# Substitutions in a minibinder against a Burkholderia bacteriophage protein

Target, a bacteriophage protein from Burkholderia (possibly a single domain of it): MSKFRLPNEVTMIAMCAADQFAQLEALFDAVRSHLPEGSYERSLVDMGQGVASRYSAEMRRTAMPEVRHV

Starting minibinder, 91 residues: MEEKEEEAEEEFFEGLDELKPLTKDPKLFEKYKKYAHEMFELLKKLYEYLEKKGDEESEEIKEELQDFLEAQVEKLKAFLKELKKAKKKKK

The predicted pose of the binder on its target:
């Protein structure tokens, strides 16, 4: 069994946040499917889904700043 | 109801405040907290619209949102417990 280093606190916290925003993105995607095309509420949810996706990606990048250049 | 959603929001940010001394990276913490605030603001707008609409499908969606919020609070609490346990075991 190879030695596996535990991630530091910064990485753990950023990944927790990234997971929560990714789950929110999935929730908005599910809710979006129930809303009529062209409706205000669908536009609001569509925007929220995109924002959640971006926030998840940004938190994930923060968790691994050295790796993002590879 | 909005009171249940406000309780979930309050519990969530109480949990975030417990993370602050553990992070040792104030820019990361501020970003997480800022993003959470913005997402809660969007959720409030959605709740208000669904409440105005008032039909059965809107009520089902509101229940799903509430269950999701409560699950996120519980995940944060569980994560805090695991993080505190890891620090006690020493590095």
């Amino acid at each position: 069994m190879s030695k596996f280093r535990l991630p530091n606190e910064v990485t753990m916290i950023a990944m927790c946040a990234a997971d929560q925003f990714a789950q929110l993105e999935a929730l908005f995607d599910a809710v979006r499917s129930h809303l009529p095309e062209g409706s205000y509420e669908r536009s609001l949810v569509d925007m929220g889904q995109g924002v959640a996706s971006r926030y998840s990606a940004e938190m994930r990048r923060t968790a691994m700043p050295e790796v993002r250049h590879v | 109801m909005e009171e249940k959603e406000e309780e979930a929001e309050e519990e969530f940010f109480e949990g975030l405040d417990e993370l602050k001394p553990l992070t040792k990276d104030p820019k990361l913490f501020e970003k997480y907290k800022k993003y959470a605030h913005e997402m809660f603001e969007l959720l409030k707008k959605l709740y208000e619209y669904l409440e105005k609409k008032g039909d059965e499908e809107s009520e089902e969606i509101k229940e799903e949102l509430q269950d999701f919020l409560e699950a996120q609070v519980e995940k944060l609490k569980a994560f805090l417990k695991e993080l505190k346990k890891a620090k006690k075991k020493k590095k």

The site was largely helical. The target offered a hydrophobic surface including Ile13, Phe21, Leu24, Phe28, Tyr55 and Met59, alongside polar Gln20, Gln23, Glu41 and Glu58. The three-helix binder met it mainly with its second and third helices.

All structures and binding effects here were computed, not measured. Each mutant carried substitutions in the binder and was compared with the parent sequence, the best design up to that point.

## Leu19Pro + Met39Lys + Leu42Lys

This mutant brought a large predicted loss, with no reliable binding arrangement. The binder's Leu19 had touched target Ile13, Met39 had lain among target Phe21, Leu24 and Phe28, and Leu42 had grazed target Leu44. Burying lysine is costly and proline disrupts helices, so several explanations were plausible.

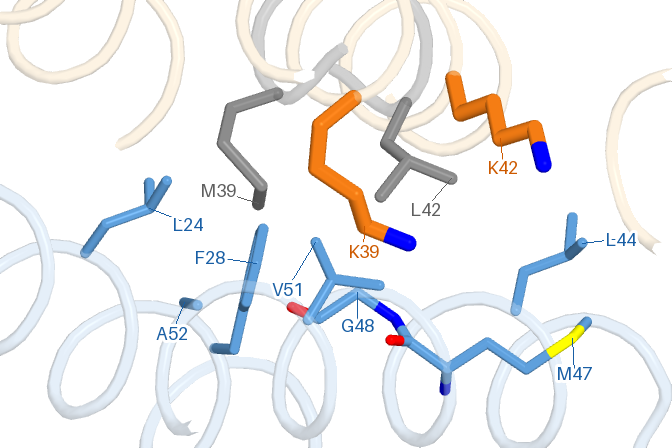
Met39Lys and Leu42Lys near target Leu24, Phe28, Leu44 and Val51, with old side chains gray, new ones orange and target residues blue. Only one of the repeated predictions is pictured each time, with dashes for its possible hydrogen bonds; the text counts only contacts that most of the models share.

## Tyr32Arg

Tyr32Arg was expected to hurt binding severely, and the complex could not be modelled with confidence. The tyrosine had rested against target Ile13, Ala17 and Phe21 while hydrogen-bonding to Gln20. A flexible, charged arginine probably suited this mostly nonpolar patch poorly.

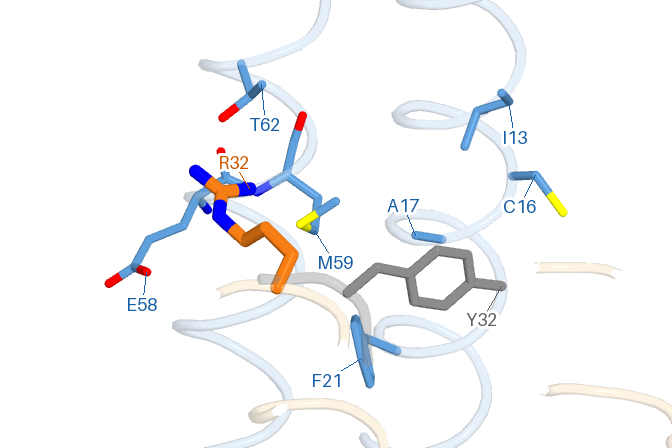
Tyr32Arg laid onto the parent's pose, near target Ile13, Ala17 and Phe21.

## Leu46Lys + Ile61Val + Phe68Leu

The modelled interface deteriorated sharply, leaving the binder's placement uncertain. Its Leu46 had contacted target Val45, Ile61 target Val31, and Phe68 target Gln23, Leu24 and Leu27. Adding a charge and trimming two hydrophobic side chains at once obscured which change mattered.

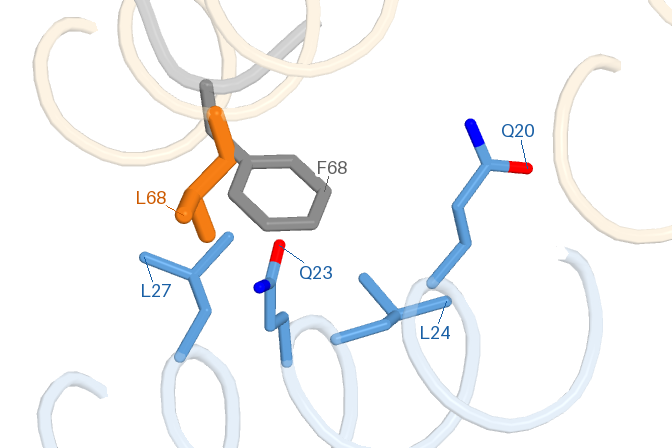
Phe68Leu superimposed on the parent's pose, beside target Gln23, Leu24 and Leu27.

## Tyr35Arg + Leu76Ile + Leu83Val

These substitutions were computed to be highly unfavorable, and no dependable pose emerged. The binder's Tyr35 had nestled among target Phe21, Tyr55 and Met59 and hydrogen-bonded to Glu58. Losing that ring was one possible cause. Another was putting β-branched residues, which favor helices less, at binder positions 76 and 83, near target Gln20 and Ile13 respectively.

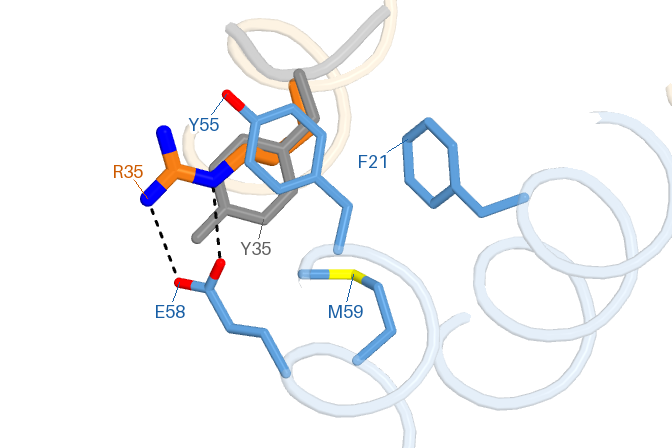
Tyr35Arg among target Phe21, Tyr55, Glu58 and Met59.

## Met39Leu

Met39Leu was predicted to improve binding and entered the parent sequence. On the binder's second helix, leucine kept methionine's contacts with target Phe21, Leu24, Val51, Ala52 and Tyr55 but gave up Phe28. Elsewhere, binder Ile61 reached target His34, while Gln72 lost a backbone hydrogen bond to target Gln20. The contacts did not clearly explain the gain; perhaps the less flexible leucine filled the pocket at a lower entropic cost.

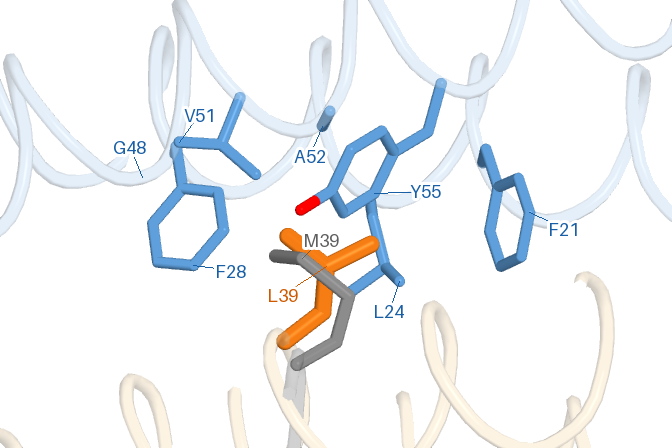
Met39Leu surrounded by target Phe21, Leu24, Phe28, Val51, Ala52 and Tyr55.

## Leu39Val + Glu57Gln + Phe79His

A steep predicted loss followed. Valine still touched target Phe21 and Leu24 but fell short of Val51, Ala52 and Tyr55. Histidine kept target Cys16 but lost Met12 and Ile13, while glutamine settled against target His34. The binder's Tyr35 also lost its hydrogen bond to target Glu58. Thinner hydrophobic packing at either patch could have been responsible.

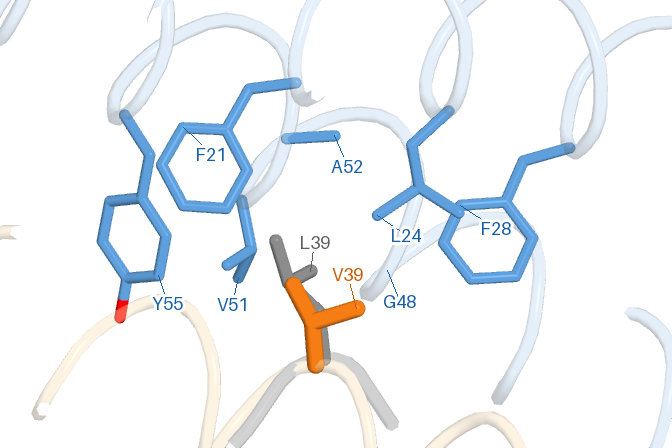
Leu39Val with target Phe21, Leu24, Val51, Ala52 and Tyr55.

## Tyr35His

Tyr35His was expected to hurt. Histidine preserved the hydrogen bond to target Glu58 and the contacts with Phe21, Tyr55 and Met59, though it no longer packed against Glu58. The bond alone apparently could not replace a larger, more hydrophobic ring.

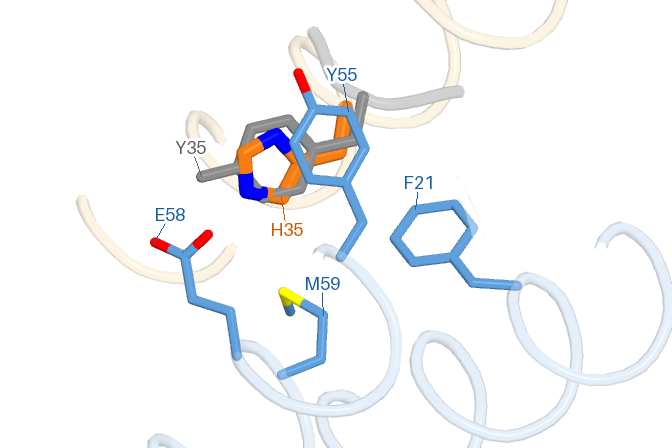
Tyr35His beside target Phe21, Tyr55, Glu58 and Met59.

## Leu46Ala

With Leu46Ala, the modelled interface deteriorated. Leucine had leaned on target Val45, which alanine only skimmed. The binder's Leu42, Leu43 and Tyr49 picked up other contacts, but these seemingly did not make up for the missing bulk.

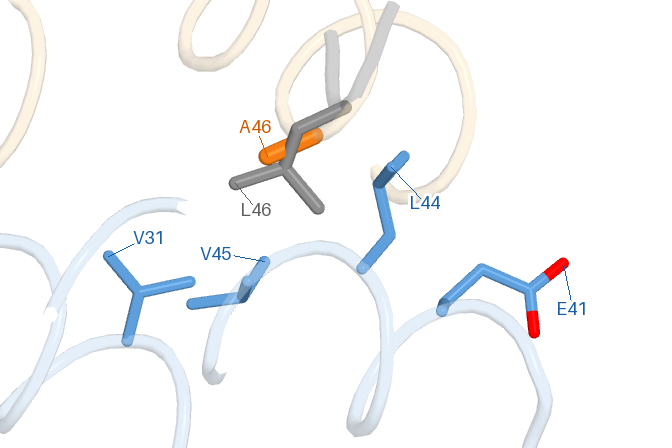
Leu46Ala near target Val31, Leu44 and Val45.

## Lys31Gln + Leu42Ile + Leu83Met

Predicted binding was essentially unchanged, so the parent sequence stayed. Isoleucine fitted more closely against target Phe28, Leu44, Met47 and Gly48, while glutamine traded a salt bridge with target Glu58 for contact with Met59. Methionine retained target Glu9, Met12 and Ile13. Gains and losses may have cancelled.

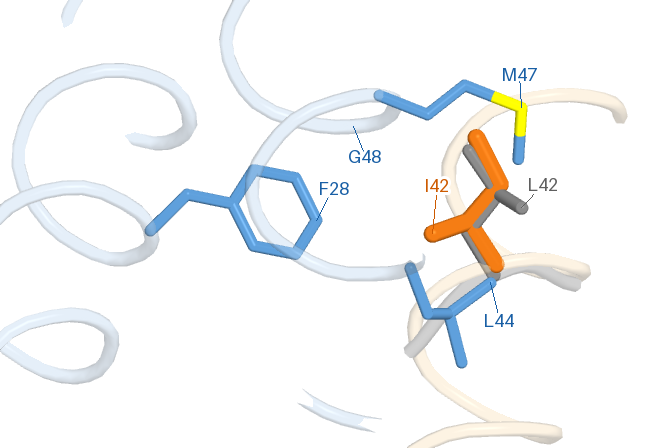
Leu42Ile facing target Phe28, Leu44, Met47 and Gly48.

## Thr23Met

Thr23Met was computed to be unfavorable. This binder loop position still touched target Ile13, but the binder's Leu28 lost its own contact with that residue. The longer side chain may have crowded its neighbor.

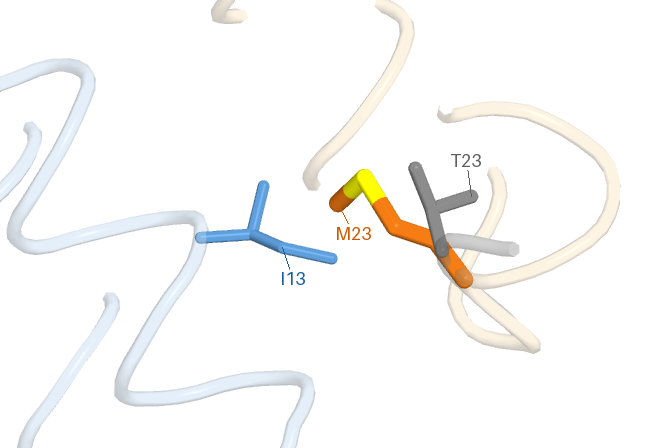
Thr23Met next to target Ile13.

## Glu38Ile + Glu57Leu + Gln72Asn

This combination was predicted to impair binding badly. Isoleucine stayed against target Tyr55 but could not hydrogen-bond to it, and the shorter asparagine lost glutamine's bonds to target Gln20 and Gln23. Leucine met target His34 as binder Ile61 withdrew from it. The missing hydrogen bonds were a likely cause, though none was tested alone.

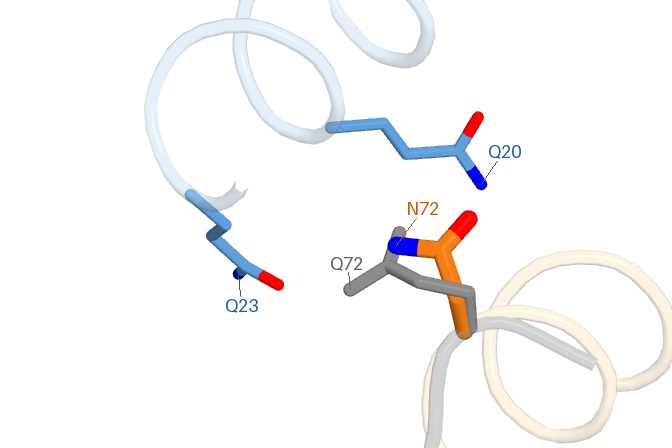
Gln72Asn beside target Gln20 and Gln23.

## Ala36Arg + Leu42Arg + Glu57Lys

The result was a large predicted loss, without a trustworthy model of the complex. The binder's Ala36 had sat against target Phe21, Leu42 near target Phe28 and Met47, and Glu57 at the edge by target His34. Bulky, charged arginines may have been hard to accommodate on the nonpolar surface.

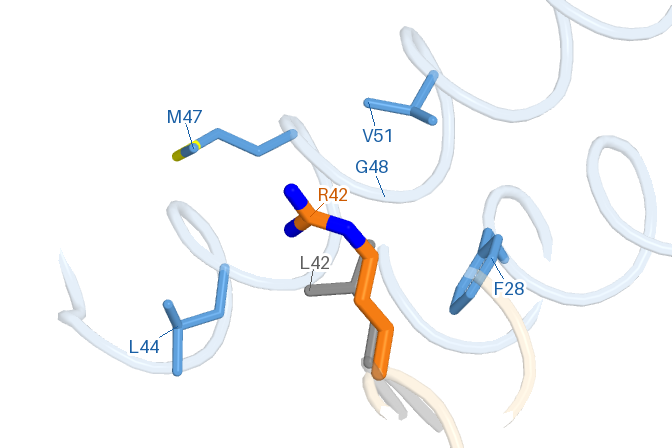
Leu42Arg near target Phe28, Leu44, Met47 and Val51.

## Glu57Gln

Alone, Glu57Gln was computed to be about neutral and was not kept. Glutamate had only brushed target His34, whereas glutamine lay against it and hydrogen-bonded to its backbone. The extra bond brought no apparent benefit, and the result suggested that Leu39Val or Phe79His had driven the earlier loss.

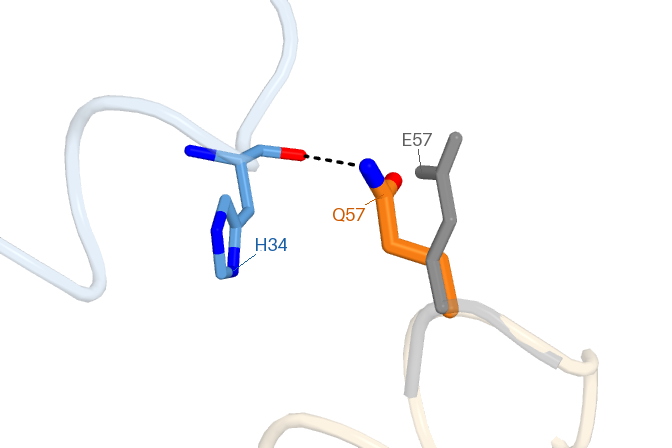
Glu57Gln alongside target His34.

## Leu28Tyr

Leu28Tyr made the modelled interface deteriorate drastically. Leucine, early in the binder's second helix, had fitted among target Val10, Ile13, Ala14 and Met59. Tyrosine kept only Val10 of these and reached Thr62 instead, suggesting that the ring was too large for the recess.

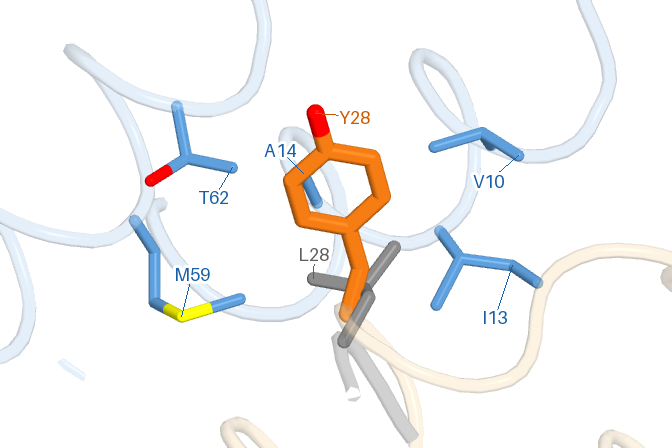
Leu28Tyr with target Val10, Ile13, Ala14, Met59 and Thr62.

## Thr23Ser + Tyr49Arg + Phe68Val

Together these gave a predicted gain, and all three joined Met39Leu in the parent sequence. Arginine kept tyrosine's contacts with target Tyr40 and Glu41 and added a salt bridge to Glu41. Valine retained target Leu27 but released Gln23 and Leu24, while serine drew back from target Ile13. The binder's Glu64 now reached target Leu27, and its Gln72 lay closer against target Gln20. Charge pairing or a closer-seated third helix might have helped, but no substitution could be credited individually.

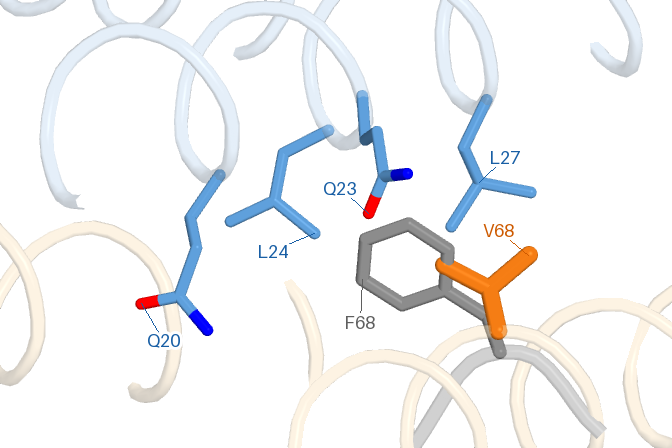
Phe68Val near target Gln20, Gln23, Leu24 and Leu27.

## Tyr35Gln + Lys45Asp + Gln72Met

This mutant was expected to hurt greatly, and its docking was unresolved. It removed the binder's ring beside target Phe21 and Tyr55, and shortened and reversed the charge of the side chain against target Leu44. Methionine also could not reproduce glutamine's side-chain hydrogen bonding around target Gln20 and Gln23. Any of these could have contributed.

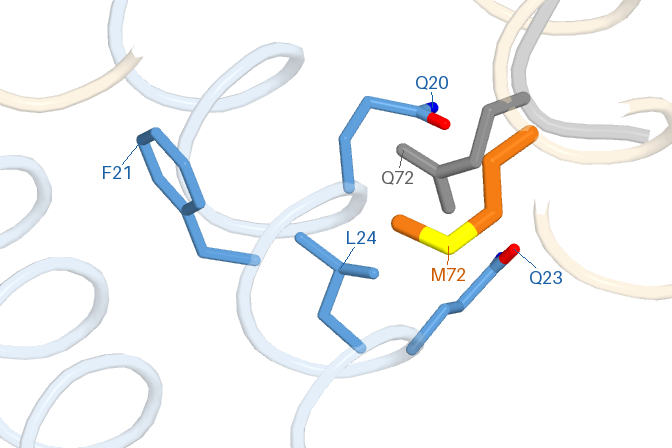
Gln72Met beside target Gln20, Phe21, Gln23 and Leu24.

## Asp25Thr + Tyr32Ala + Lys45Arg

The trio was computed to be strongly unfavorable. Alanine lost tyrosine's contact with target Ile13 and hydrogen bond to Gln20, and scarcely reached Ala17 and Phe21. Threonine moved against target Val10, while arginine loosened from target Leu44. Given the Tyr32Arg result, the missing ring was the leading suspect.

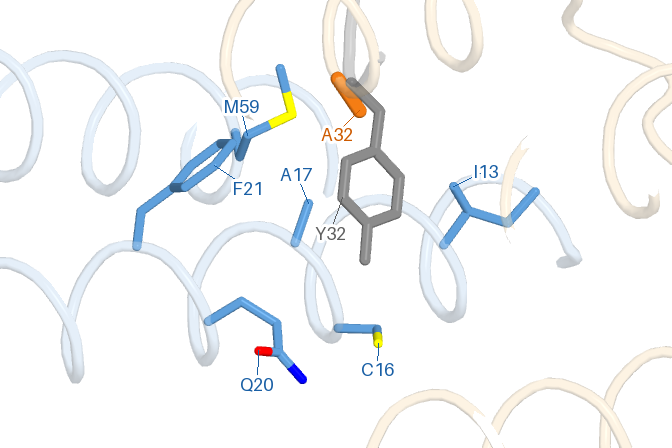
Tyr32Ala facing target Ile13, Ala17, Gln20 and Phe21.

## Phe12Glu

Phe12Glu produced a large predicted loss. Phenylalanine, on the binder's first helix, had touched target Gln20; glutamate made no lasting contact. The binder's Leu28 and Tyr32 both lost target Ile13, hinting that the ring had also supported their positioning.

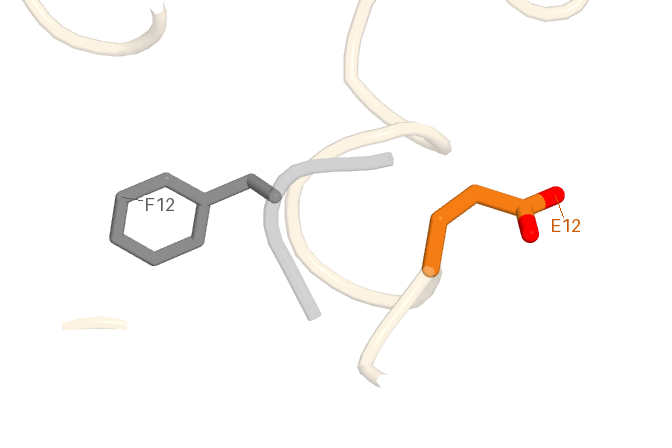
Phe12Glu with the parent laid onto the mutant's pose, and no target residue near enough to draw.

## Leu43Phe

Leu43Phe was predicted to impair binding. The ring added target Leu24 and Leu27 to leucine's contact with Phe28, but binder Leu46 lost target Leu44. Extra bulk may have disturbed the second helix's fit despite the wider contact.

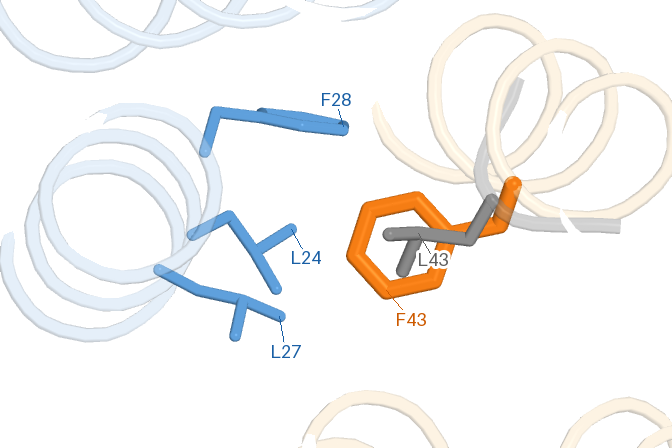
Leu43Phe against target Leu24, Leu27 and Phe28.

## The resulting design

The best design carried Thr23Ser + Met39Leu + Tyr49Arg + Phe68Val. It was predicted to bind far better than the start, with a confidently modelled interface.

Final sequence: MEEKEEEAEEEFFEGLDELKPLSKDPKLFEKYKKYAHELFELLKKLYERLEKKGDEESEEIKEELQDVLEAQVEKLKAFLKELKKAKKKKK

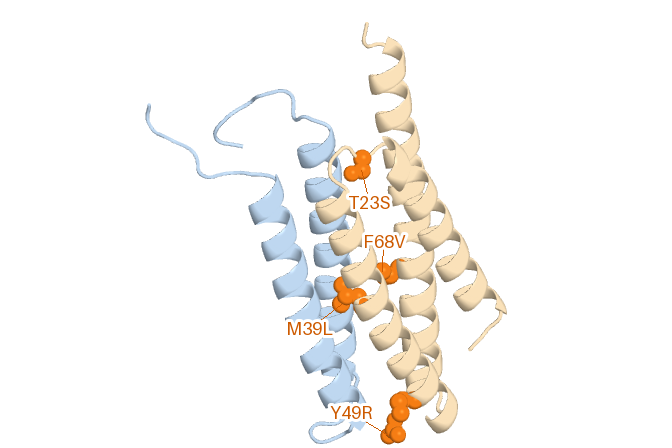
The final complex, with the target pale blue, the binder pale orange and side chains differing from the start as orange spheres.

## What the predictions favor for this target

The predictions favored a hydrophobic second helix with closely matched side-chain sizes. Binder positions 32 and 35 did best with tyrosine, which combined packing around target Phe21 with hydrogen bonds to target Gln20 and Glu58. Leucine suited binder position 39 in the central pocket, 28 by target Ile13, 43 by target Phe28 and 46 by target Val45. The binder's Phe12 also mattered despite its limited direct contact.

Evidence from combined substitutions was less certain. It supported keeping the binder's Phe79 over target Met12 and Ile13, and its hydrogen-bonding Glu38 and Gln72. It also favored Arg49 opposite target Glu41, together with small residues at binder positions 23 and 68.

The changes to avoid were charges on the nonpolar face, smaller residues at binder positions 32, 35 and 46, and bulkier ones at 23, 28 and 43. An added contact or hydrogen bond did not by itself ensure a predicted gain.